# Working through a minibinder for ribonuclease VapC

The starting design is a 63-residue minibinder whose two helices lie against the target, ribonuclease VapC.

Target sequence: MRILPDVNALAIQLVDDHPGHPYVAEHLVPALRGEDTLLLFGYLPLRVQWVLEDIGFDTIDARRAVQSLLDYPSEAIDVDDAVIRNAYEISAAKNHDVYDCFYVALARDADADVLLTTDRDFDALCTDESVGYTNPVPEDVLEEFHAYSA

Starting binder: SEEIEFLEEELARILLEEIRIQKEAVRSDDEEEYRRLEARLKRYMRMVERYDRAWREAVREEQ

Backbone model:
């Protein structure tokens, strides 16, 4: 399986006591072991750092966590102008924020099997796509996310 | 239209440079270098926001 996680899925993976961690880890750990393929977009790691800082990590700890993630086997996705243009075309066609549409364009280009996310907007965005939307976290646990702080 | 195509070309150029800077910043071992890269990155992000807003207006006007 070729797994493309979004920023929030990666951040949750890096926070052991996050209420969503067990659910996300079930899907990401096989990729971190190299049993599945982890797809990493170069945009993700620093954005993950900023999410960690926003929930209360100091910068040093957030950077260390993200850097440790980069030590795992992964396939880096190179982005060209065609991928970016596709994201804007999807955004115009679906009248949706371009950053979410960016993940759909990446999933197409990288032949991702799974888009692992906690954002339900991707269910609709992936309807016509070969990539499968996967939100592993139960609804009641998702409600705890909005209250979580490190 | 020519305006939409121009804006998409500029967005692609700016976003690709933003991505390159992000990759360099995340791997930096030097705090001063990281701060310079982060500051530069934030300037590129503001350019993306400006061009994205212009793109959205242009697309809306064609509808």
């Amino acid at each position: 399986m070729r797994i493309l996680p979004d920023v929030n899925a990666l951040a949750i993976q890096l926070v052991d006591d996050h209420p969503g961690h067990p659910y996300v880890a079930e899907h990401l750990v096989p990729a971190l072991r190299g049993e599945d393929t982890l797809l990493l977009f170069g945009y993700l790691p620093l954005r993950v750092q900023w999410v960690l800082e926003d929930i209360g990590f100091d910068t040093i700890d957030a950077r260390r966590a993200v850097q440790s993630l980069l030590d795992y086997p992964s396939e880096a996705i190179d982005v060209d102008d065609a991928v970016i243009r596709n994201a804007y075309e999807i955004s115009a066609a679906k009248n949706h924020d371009v950053y979410d549409c960016f993940y759909v364009a990446l999933a197409r280009d990288a032949d991702a099997d799974v888009l692992l996310t906690t954002d339900r907007d991707f269910d609709a965005l992936c309807t016509d796509e070969s990539v499968g939307y996967t939100n592993p976290v139960p609804e009641d646990v998702l409600e705890e996310f909005h209250a979580y702080s490190a | 239209s020519e305006e939409i195509e121009f804006l998409e070309e500029e967005l692609a150029r700016i976003l690709l440079e933003e991505i390159r800077i992000q990759k360099e910043a995340v791997r930096s071992d030097d705090e001063e270098e990281y701060r310079r890269l982060e500051a530069r990155l934030k300037r590129y992000m503001r350019m993306v926001e400006r061009y994205d807003r212009a793109w959205r207006e242009a697309v809306r006007e064609e509808q």

Along the binder's first helix, L11, A12, L15 and L16 cover a patch around target I84 and Y88, E18 pairs with target R47, and V26 reaches target P45 and L70. The second helix rests L41 and M45 on target W50, and W55 on target Y88.

All structures and outcomes here are computed predictions, untested by experiment. Each step edits the incumbent, the best design so far, and only improvements carry forward.

## Step 1: I to H at position 19

Problem: Binder I19 lies against target F41 and V79. How does histidine fare there?

Solution: The modelled interaction gets much weaker. H19 keeps target V79 and hydrogen-bonds to target D78, but loses target F41. A polar ring probably suits this greasy patch less well than isoleucine.

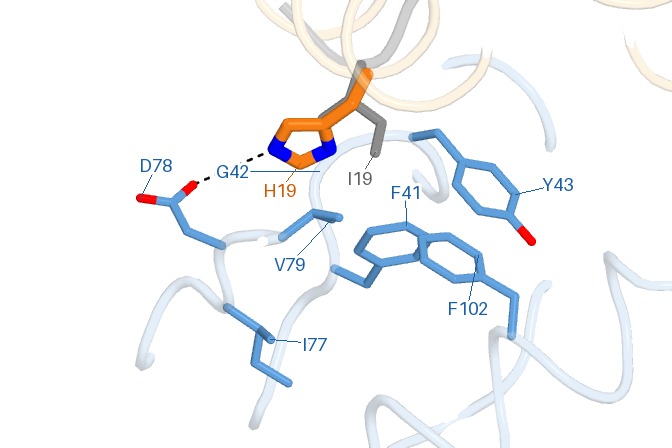
I to H at position 19, with the old side chain gray, the new one orange, and target residues including F41, D78 and V79 blue. Here and below, any dashes link polar atoms that lie close in one sampled model; the discussion ignores those that don't recur across predictions.

## Step 2: L to R at position 16

Problem: Binder L16 touches target V79, D80, D81 and I84. What does arginine do?

Solution: It is predicted to weaken binding. R16 forms a salt bridge with target D81 and keeps target I84, but leaves the other two. The charge pair apparently cannot repay the lost packing.

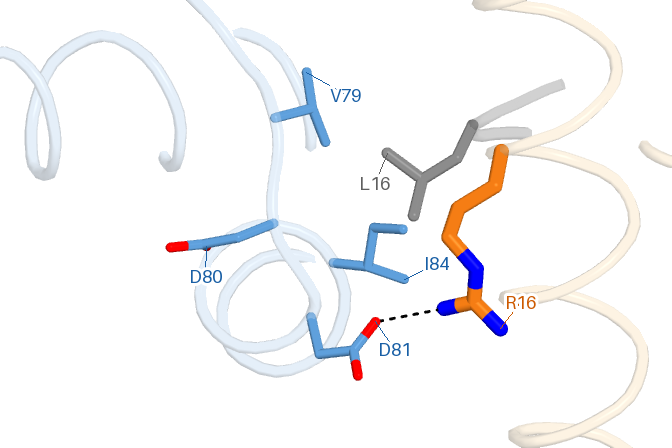
L to R at position 16, beside target V79, D80, D81 and I84.

## Step 3: A to D at position 25, D to G at position 52

Problem: The backbone of binder A25 hydrogen-bonds to target R63, and binder D52 to target Y88. What follows from replacing both?

Solution: The predicted effect is strongly negative, and no reliable arrangement emerges. Aspartate may be unwelcome near target L46, and glycine may loosen the second helix, but the two effects cannot be separated.

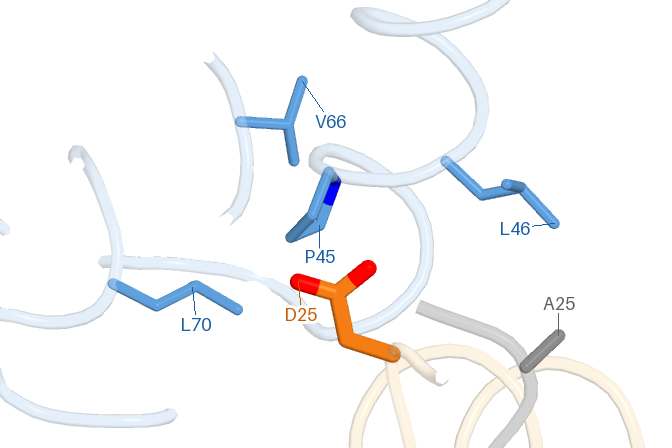
A to D at position 25, overlaid on the incumbent's pose, near target P45, L46, V66 and L70.

## Step 4: L to P at position 16, S to A at position 28

Problem: Binder L16 spans target V79 to D81 and I84, while loop residue S28 bonds through its backbone to target R63. How does this pair of replacements compare?

Solution: The variant is a poorer predicted binder. A28 preserves the backbone bond, but P16 retains only target I84, which binder L15 now misses. Proline plausibly distorts the helix, though it is not tested alone.

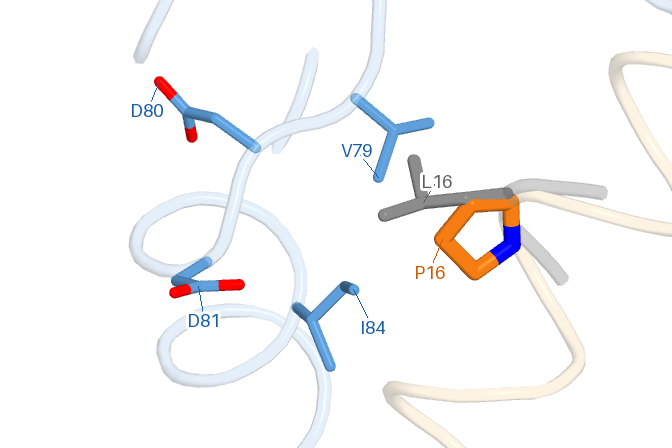
L to P at position 16, with target V79, D80, D81 and I84.

## Step 5: L to K at position 11, E to Q at position 18

Problem: Binder L11 rests on target Y88, and binder E18 forms a salt bridge with target R47. What happens when one gains a charge and the other loses one?

Solution: The pair is predicted to destabilize the complex severely. The binder's placement becomes too uncertain to read contacts. Charge at a hydrophobic contact may be costly, but either replacement could contribute.

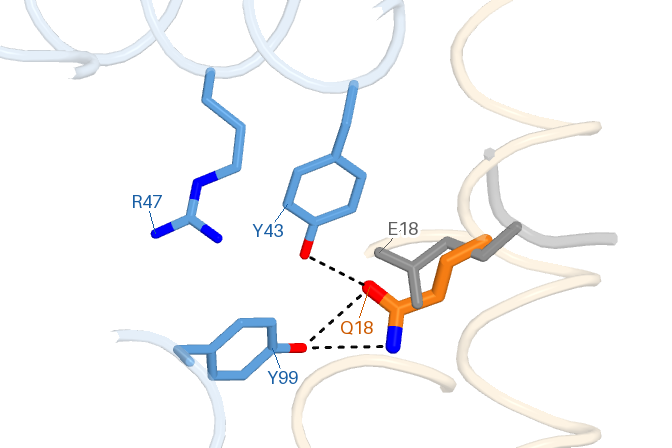
E to Q at position 18, near target Y43, R47 and Y99.

## Step 6: A to T at position 25, V to Y at position 59

Problem: Binder A25 has its backbone bond to target R63, and binder V59 grazes target A92. What do larger side chains bring?

Solution: The modelled interaction gets weaker. T25 meets target L46 and Y59 meets target A92, but binder V26 loses target Q67 and L70. Threonine's branched side chain may sit awkwardly in the helix, although the tyrosine could also be responsible.

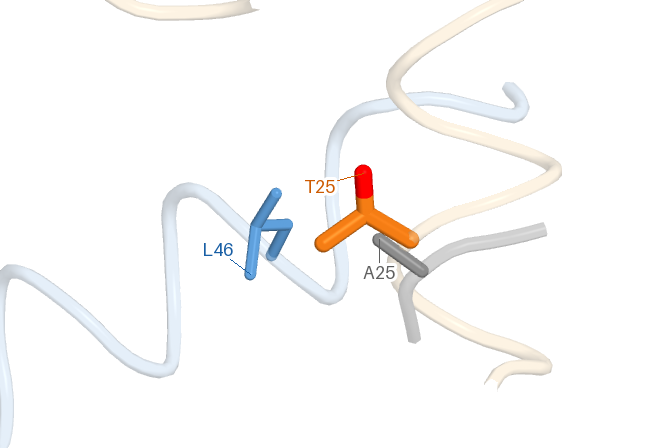
A to T at position 25, beside target L46.

## Step 7: E to Q at position 18, V to L at position 26

Problem: Binder E18 pairs with target R47. Binder V26 touches target P45 and L70, with a backbone bond to target Q67. How do these replacements fare?

Solution: They are predicted to weaken binding greatly. No dependable pose remains, so contacts cannot explain the loss or assign blame.

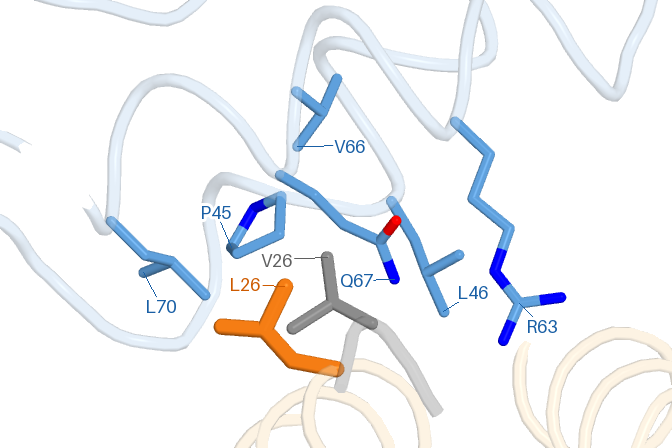
V to L at position 26, among target P45, R63, Q67 and L70.

## Step 8: L to I at position 11, E to K at position 18

Problem: Binder L11 touches target Y88, and binder E18 pairs with target R47. What comes of an isomer swap plus a charge reversal?

Solution: Predicted binding is about unchanged, and the incumbent stays. I11 still touches target Y88, while K18 finds no lasting partner. The salt bridge therefore seems dispensable, at least in this combination.

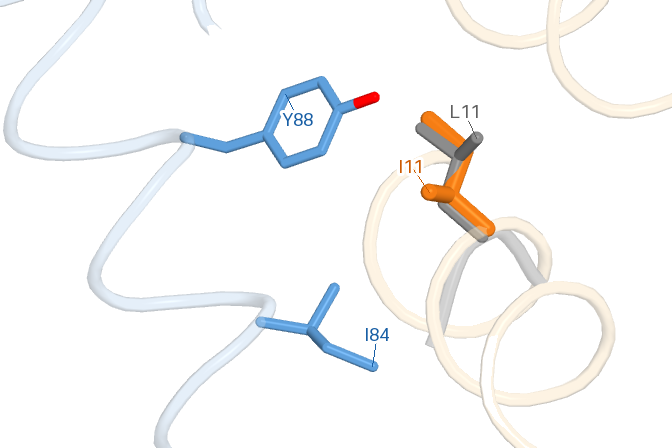
L to I at position 11, with target I84 and Y88.

## Step 9: A to M at position 25

Problem: Binder A25 engages target R63 through its backbone. What does methionine change?

Solution: The predicted effect is roughly neutral, so it is not kept. M25 reaches target L46, but the backbone bond goes, as does binder V26's contact with target L70. Gains and losses may cancel.

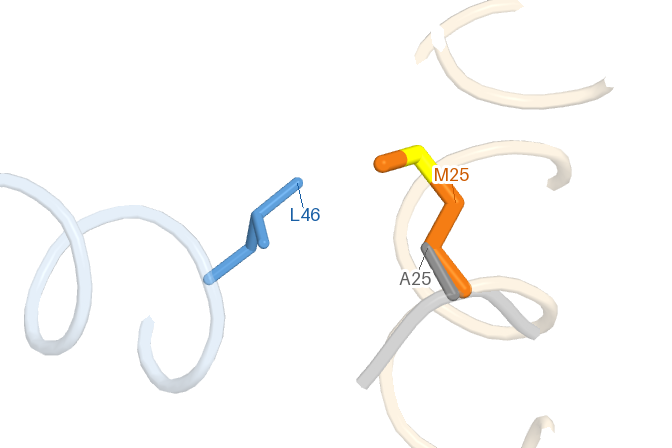
A to M at position 25, next to target L46.

## Step 10: D to V at position 52

Problem: Binder D52 hydrogen-bonds to target Y88. How does a nonpolar residue compare?

Solution: Valine is predicted to destabilize the complex. It touches target V98 but cannot make the hydrogen bond, suggesting that the tyrosine hydroxyl favors a polar partner.

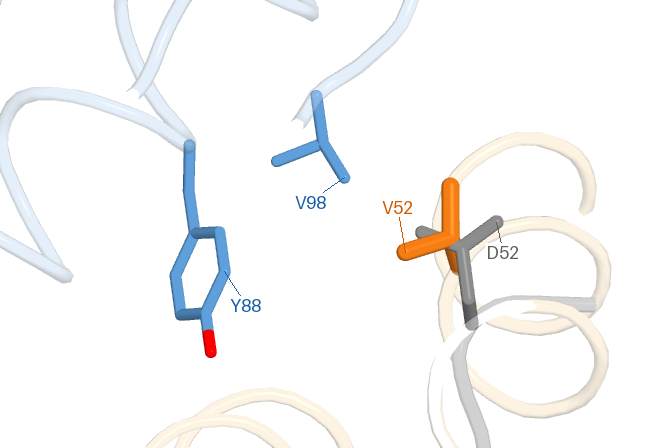
D to V at position 52, near target Y88 and V98.

## Step 11: L to I at position 11, E to Y at position 38

Problem: Binder L11 lies on target Y88, and binder E38 hydrogen-bonds to target W50. What is the effect of changing both?

Solution: The result is a poorer predicted binder. I11 keeps its partner and Y38 engages target L46, Q49, W50 and E53, yet binder L41 loses target W50. Since I11 is tolerated in step 8, the bulky tyrosine may be displacing useful packing.

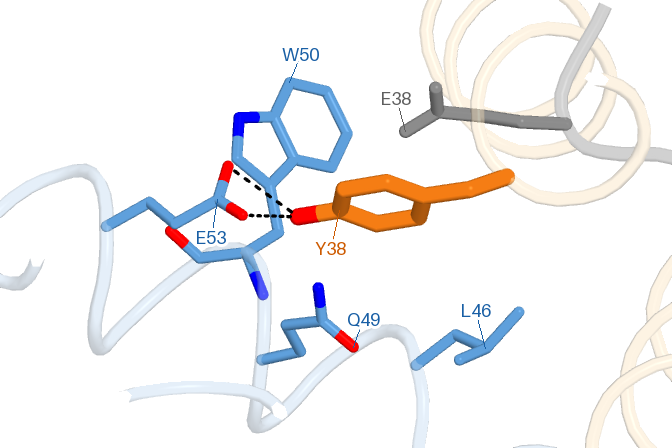
E to Y at position 38, with target L46, Q49, W50 and E53.

## Step 12: E to D at position 9, K to E at position 23

Problem: Binder E9 has no persistent target contact. Binder K23 touches target G42 and forms a salt bridge with target D78. What do a shorter acid and a reversed charge do?

Solution: Together they are predicted to strengthen binding, and both enter the incumbent. D9 forms a salt bridge with target R85, while E23 keeps target G42 but gives up target D78. The new pairing may outweigh the old, though neither replacement is isolated.

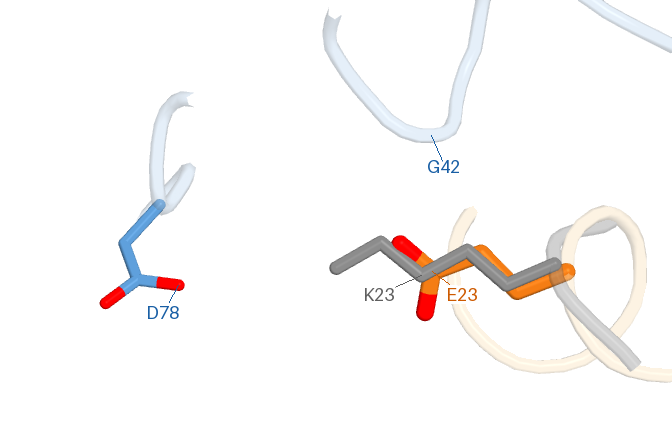
K to E at position 23, beside target G42 and D78.

## Step 13: L to E at position 11, E to D at position 23

Problem: Binder L11 sits against target Y88, and binder E23 against target G42. How does the new incumbent respond to these replacements?

Solution: The modelled interaction gets far weaker. E11 still touches target Y88, while D23 scarcely reaches target G42. As in step 5, a charge at position 11 is suspect, but the shorter acid may also matter.

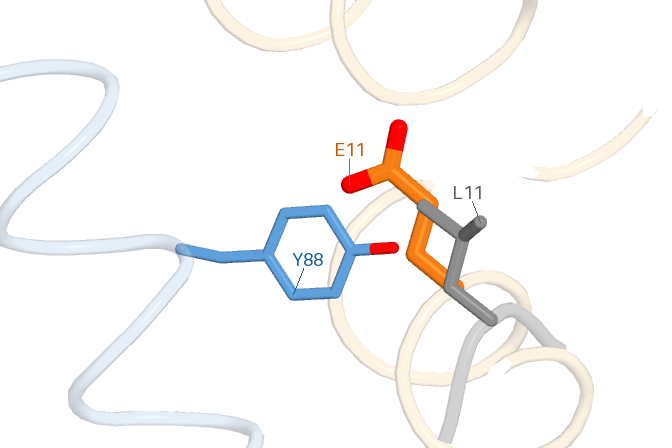
L to E at position 11, against target Y88.

## Step 14: L to R at position 16, E to Y at position 38

Problem: Binder L16 now touches target V79, D80 and I84, and binder E38 bonds to target W50. What happens when these earlier replacements are combined?

Solution: The predicted effect is sharply negative, leaving no trustworthy placement. Both appear in earlier variants that lose packing, and their costs may accumulate.

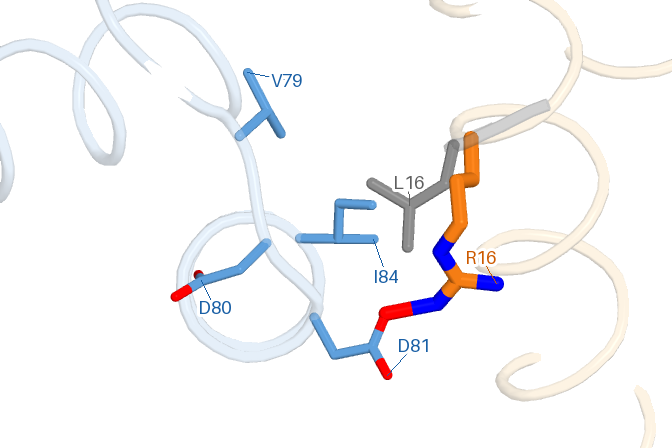
L to R at position 16, near target V79, D80, D81 and I84.

## Step 15: E to L at position 8, A to M at position 25

Problem: Binder E8 only brushes target R85 and Y88, while binder A25 has its backbone bond to target R63. What do two hydrophobic replacements do?

Solution: They are predicted to stabilize the complex, and both carry forward. L8 settles against target R85 and Y88, and M25 touches target L46 while retaining the backbone bond. Methionine's neutral result in step 9 hints that leucine's packing matters, although the background differs.

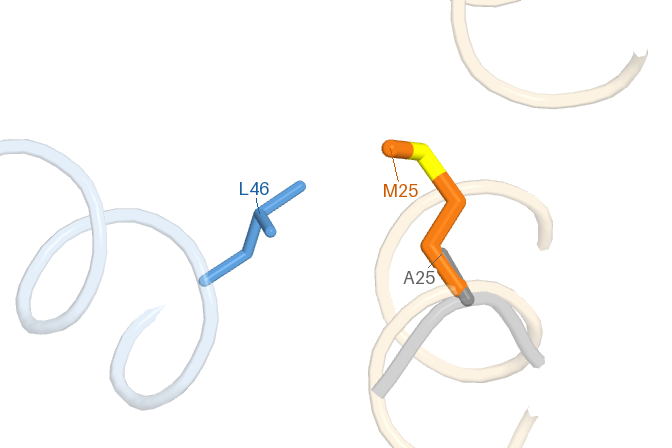
A to M at position 25, with target L46.

## Step 16: A to V at position 12

Problem: Binder A12 now makes only glancing contact with target D81, I84 and R85. How does valine fare?

Solution: It gives a better predicted binder, which becomes the incumbent. V12 packs against all three, with no contact changes elsewhere. Its two extra methyl groups probably fill a small gap.

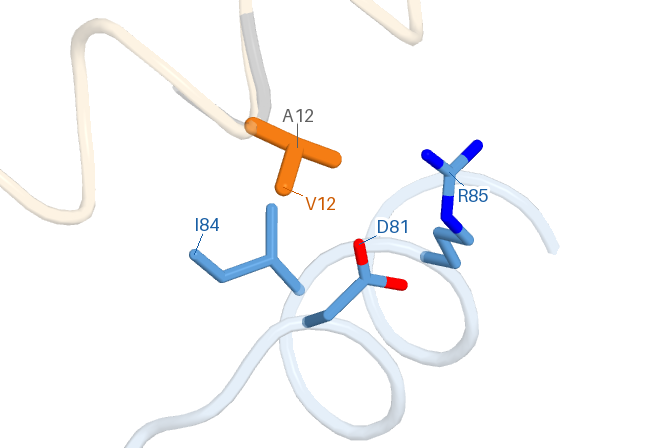
A to V at position 12, among target D81, I84 and R85.

## Step 17: V to W at position 26

Problem: Binder V26 touches target P45 and L46, with backbone bonds to target R63 and Q67. What does a large ring do?

Solution: Predicted binding stays about level, so valine remains. W26 contacts target P45, R63, V66 and L70, but the bond to target Q67 disappears, and binder M25 and Y34 lose contacts with target R63. The ring seems to trade one set of interactions for another.

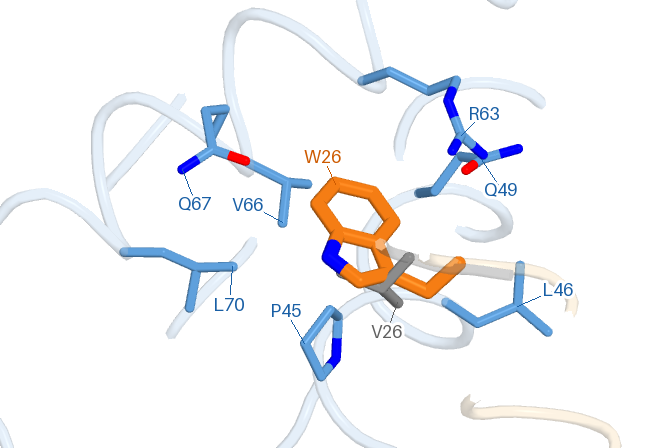
V to W at position 26, amid target P45, R63, V66, Q67 and L70.

## The resulting design and the target's preferences

The best design comes from step 16 and is a far better predicted binder than the start, with a confidently modelled interface. It carries E to L at position 8, E to D at position 9, A to V at position 12, K to E at position 23, and A to M at position 25.

Final sequence: SEEIEFLLDELVRILLEEIRIQEEMVRSDDEEEYRRLEARLKRYMRMVERYDRAWREAVREEQ

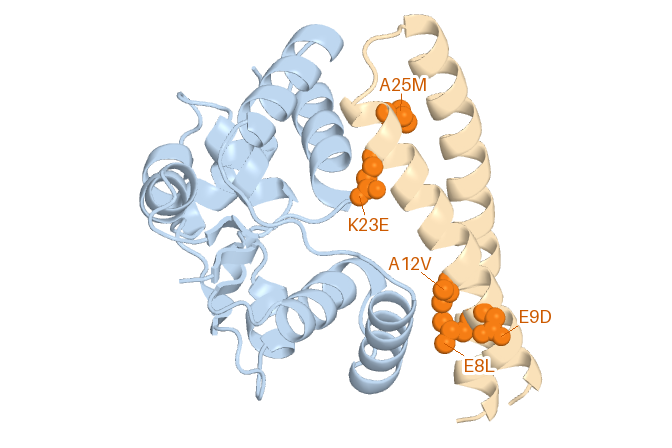
The whole final complex, with the target pale blue, the binder pale orange, and side chains that differ from the start as orange spheres.

The predictions favor an aliphatic stripe at binder positions 8, 11, 12, 15, 16 and 19, covering target Y88, I84 and V79. Valine at position 12 is the only gain shown in isolation. Binder M25 and V26 extend this surface to target L46, with backbone bonds to target R63 and Q67. On the second helix, L41 and M45 cover target W50 and W55 meets target Y88, though none of these is varied.

Among polar contacts, the predictions favor binder D52 bonding to target Y88, and the combination of binder D9, facing target R85, with binder E23. They disfavor histidine at position 19 and arginine at position 16 and, on evidence from paired replacements, proline at 16, charge at 11 and tyrosine at 38. Overall, they reward filling small gaps while preserving existing packing, more than adding bulk or salt bridges at its expense.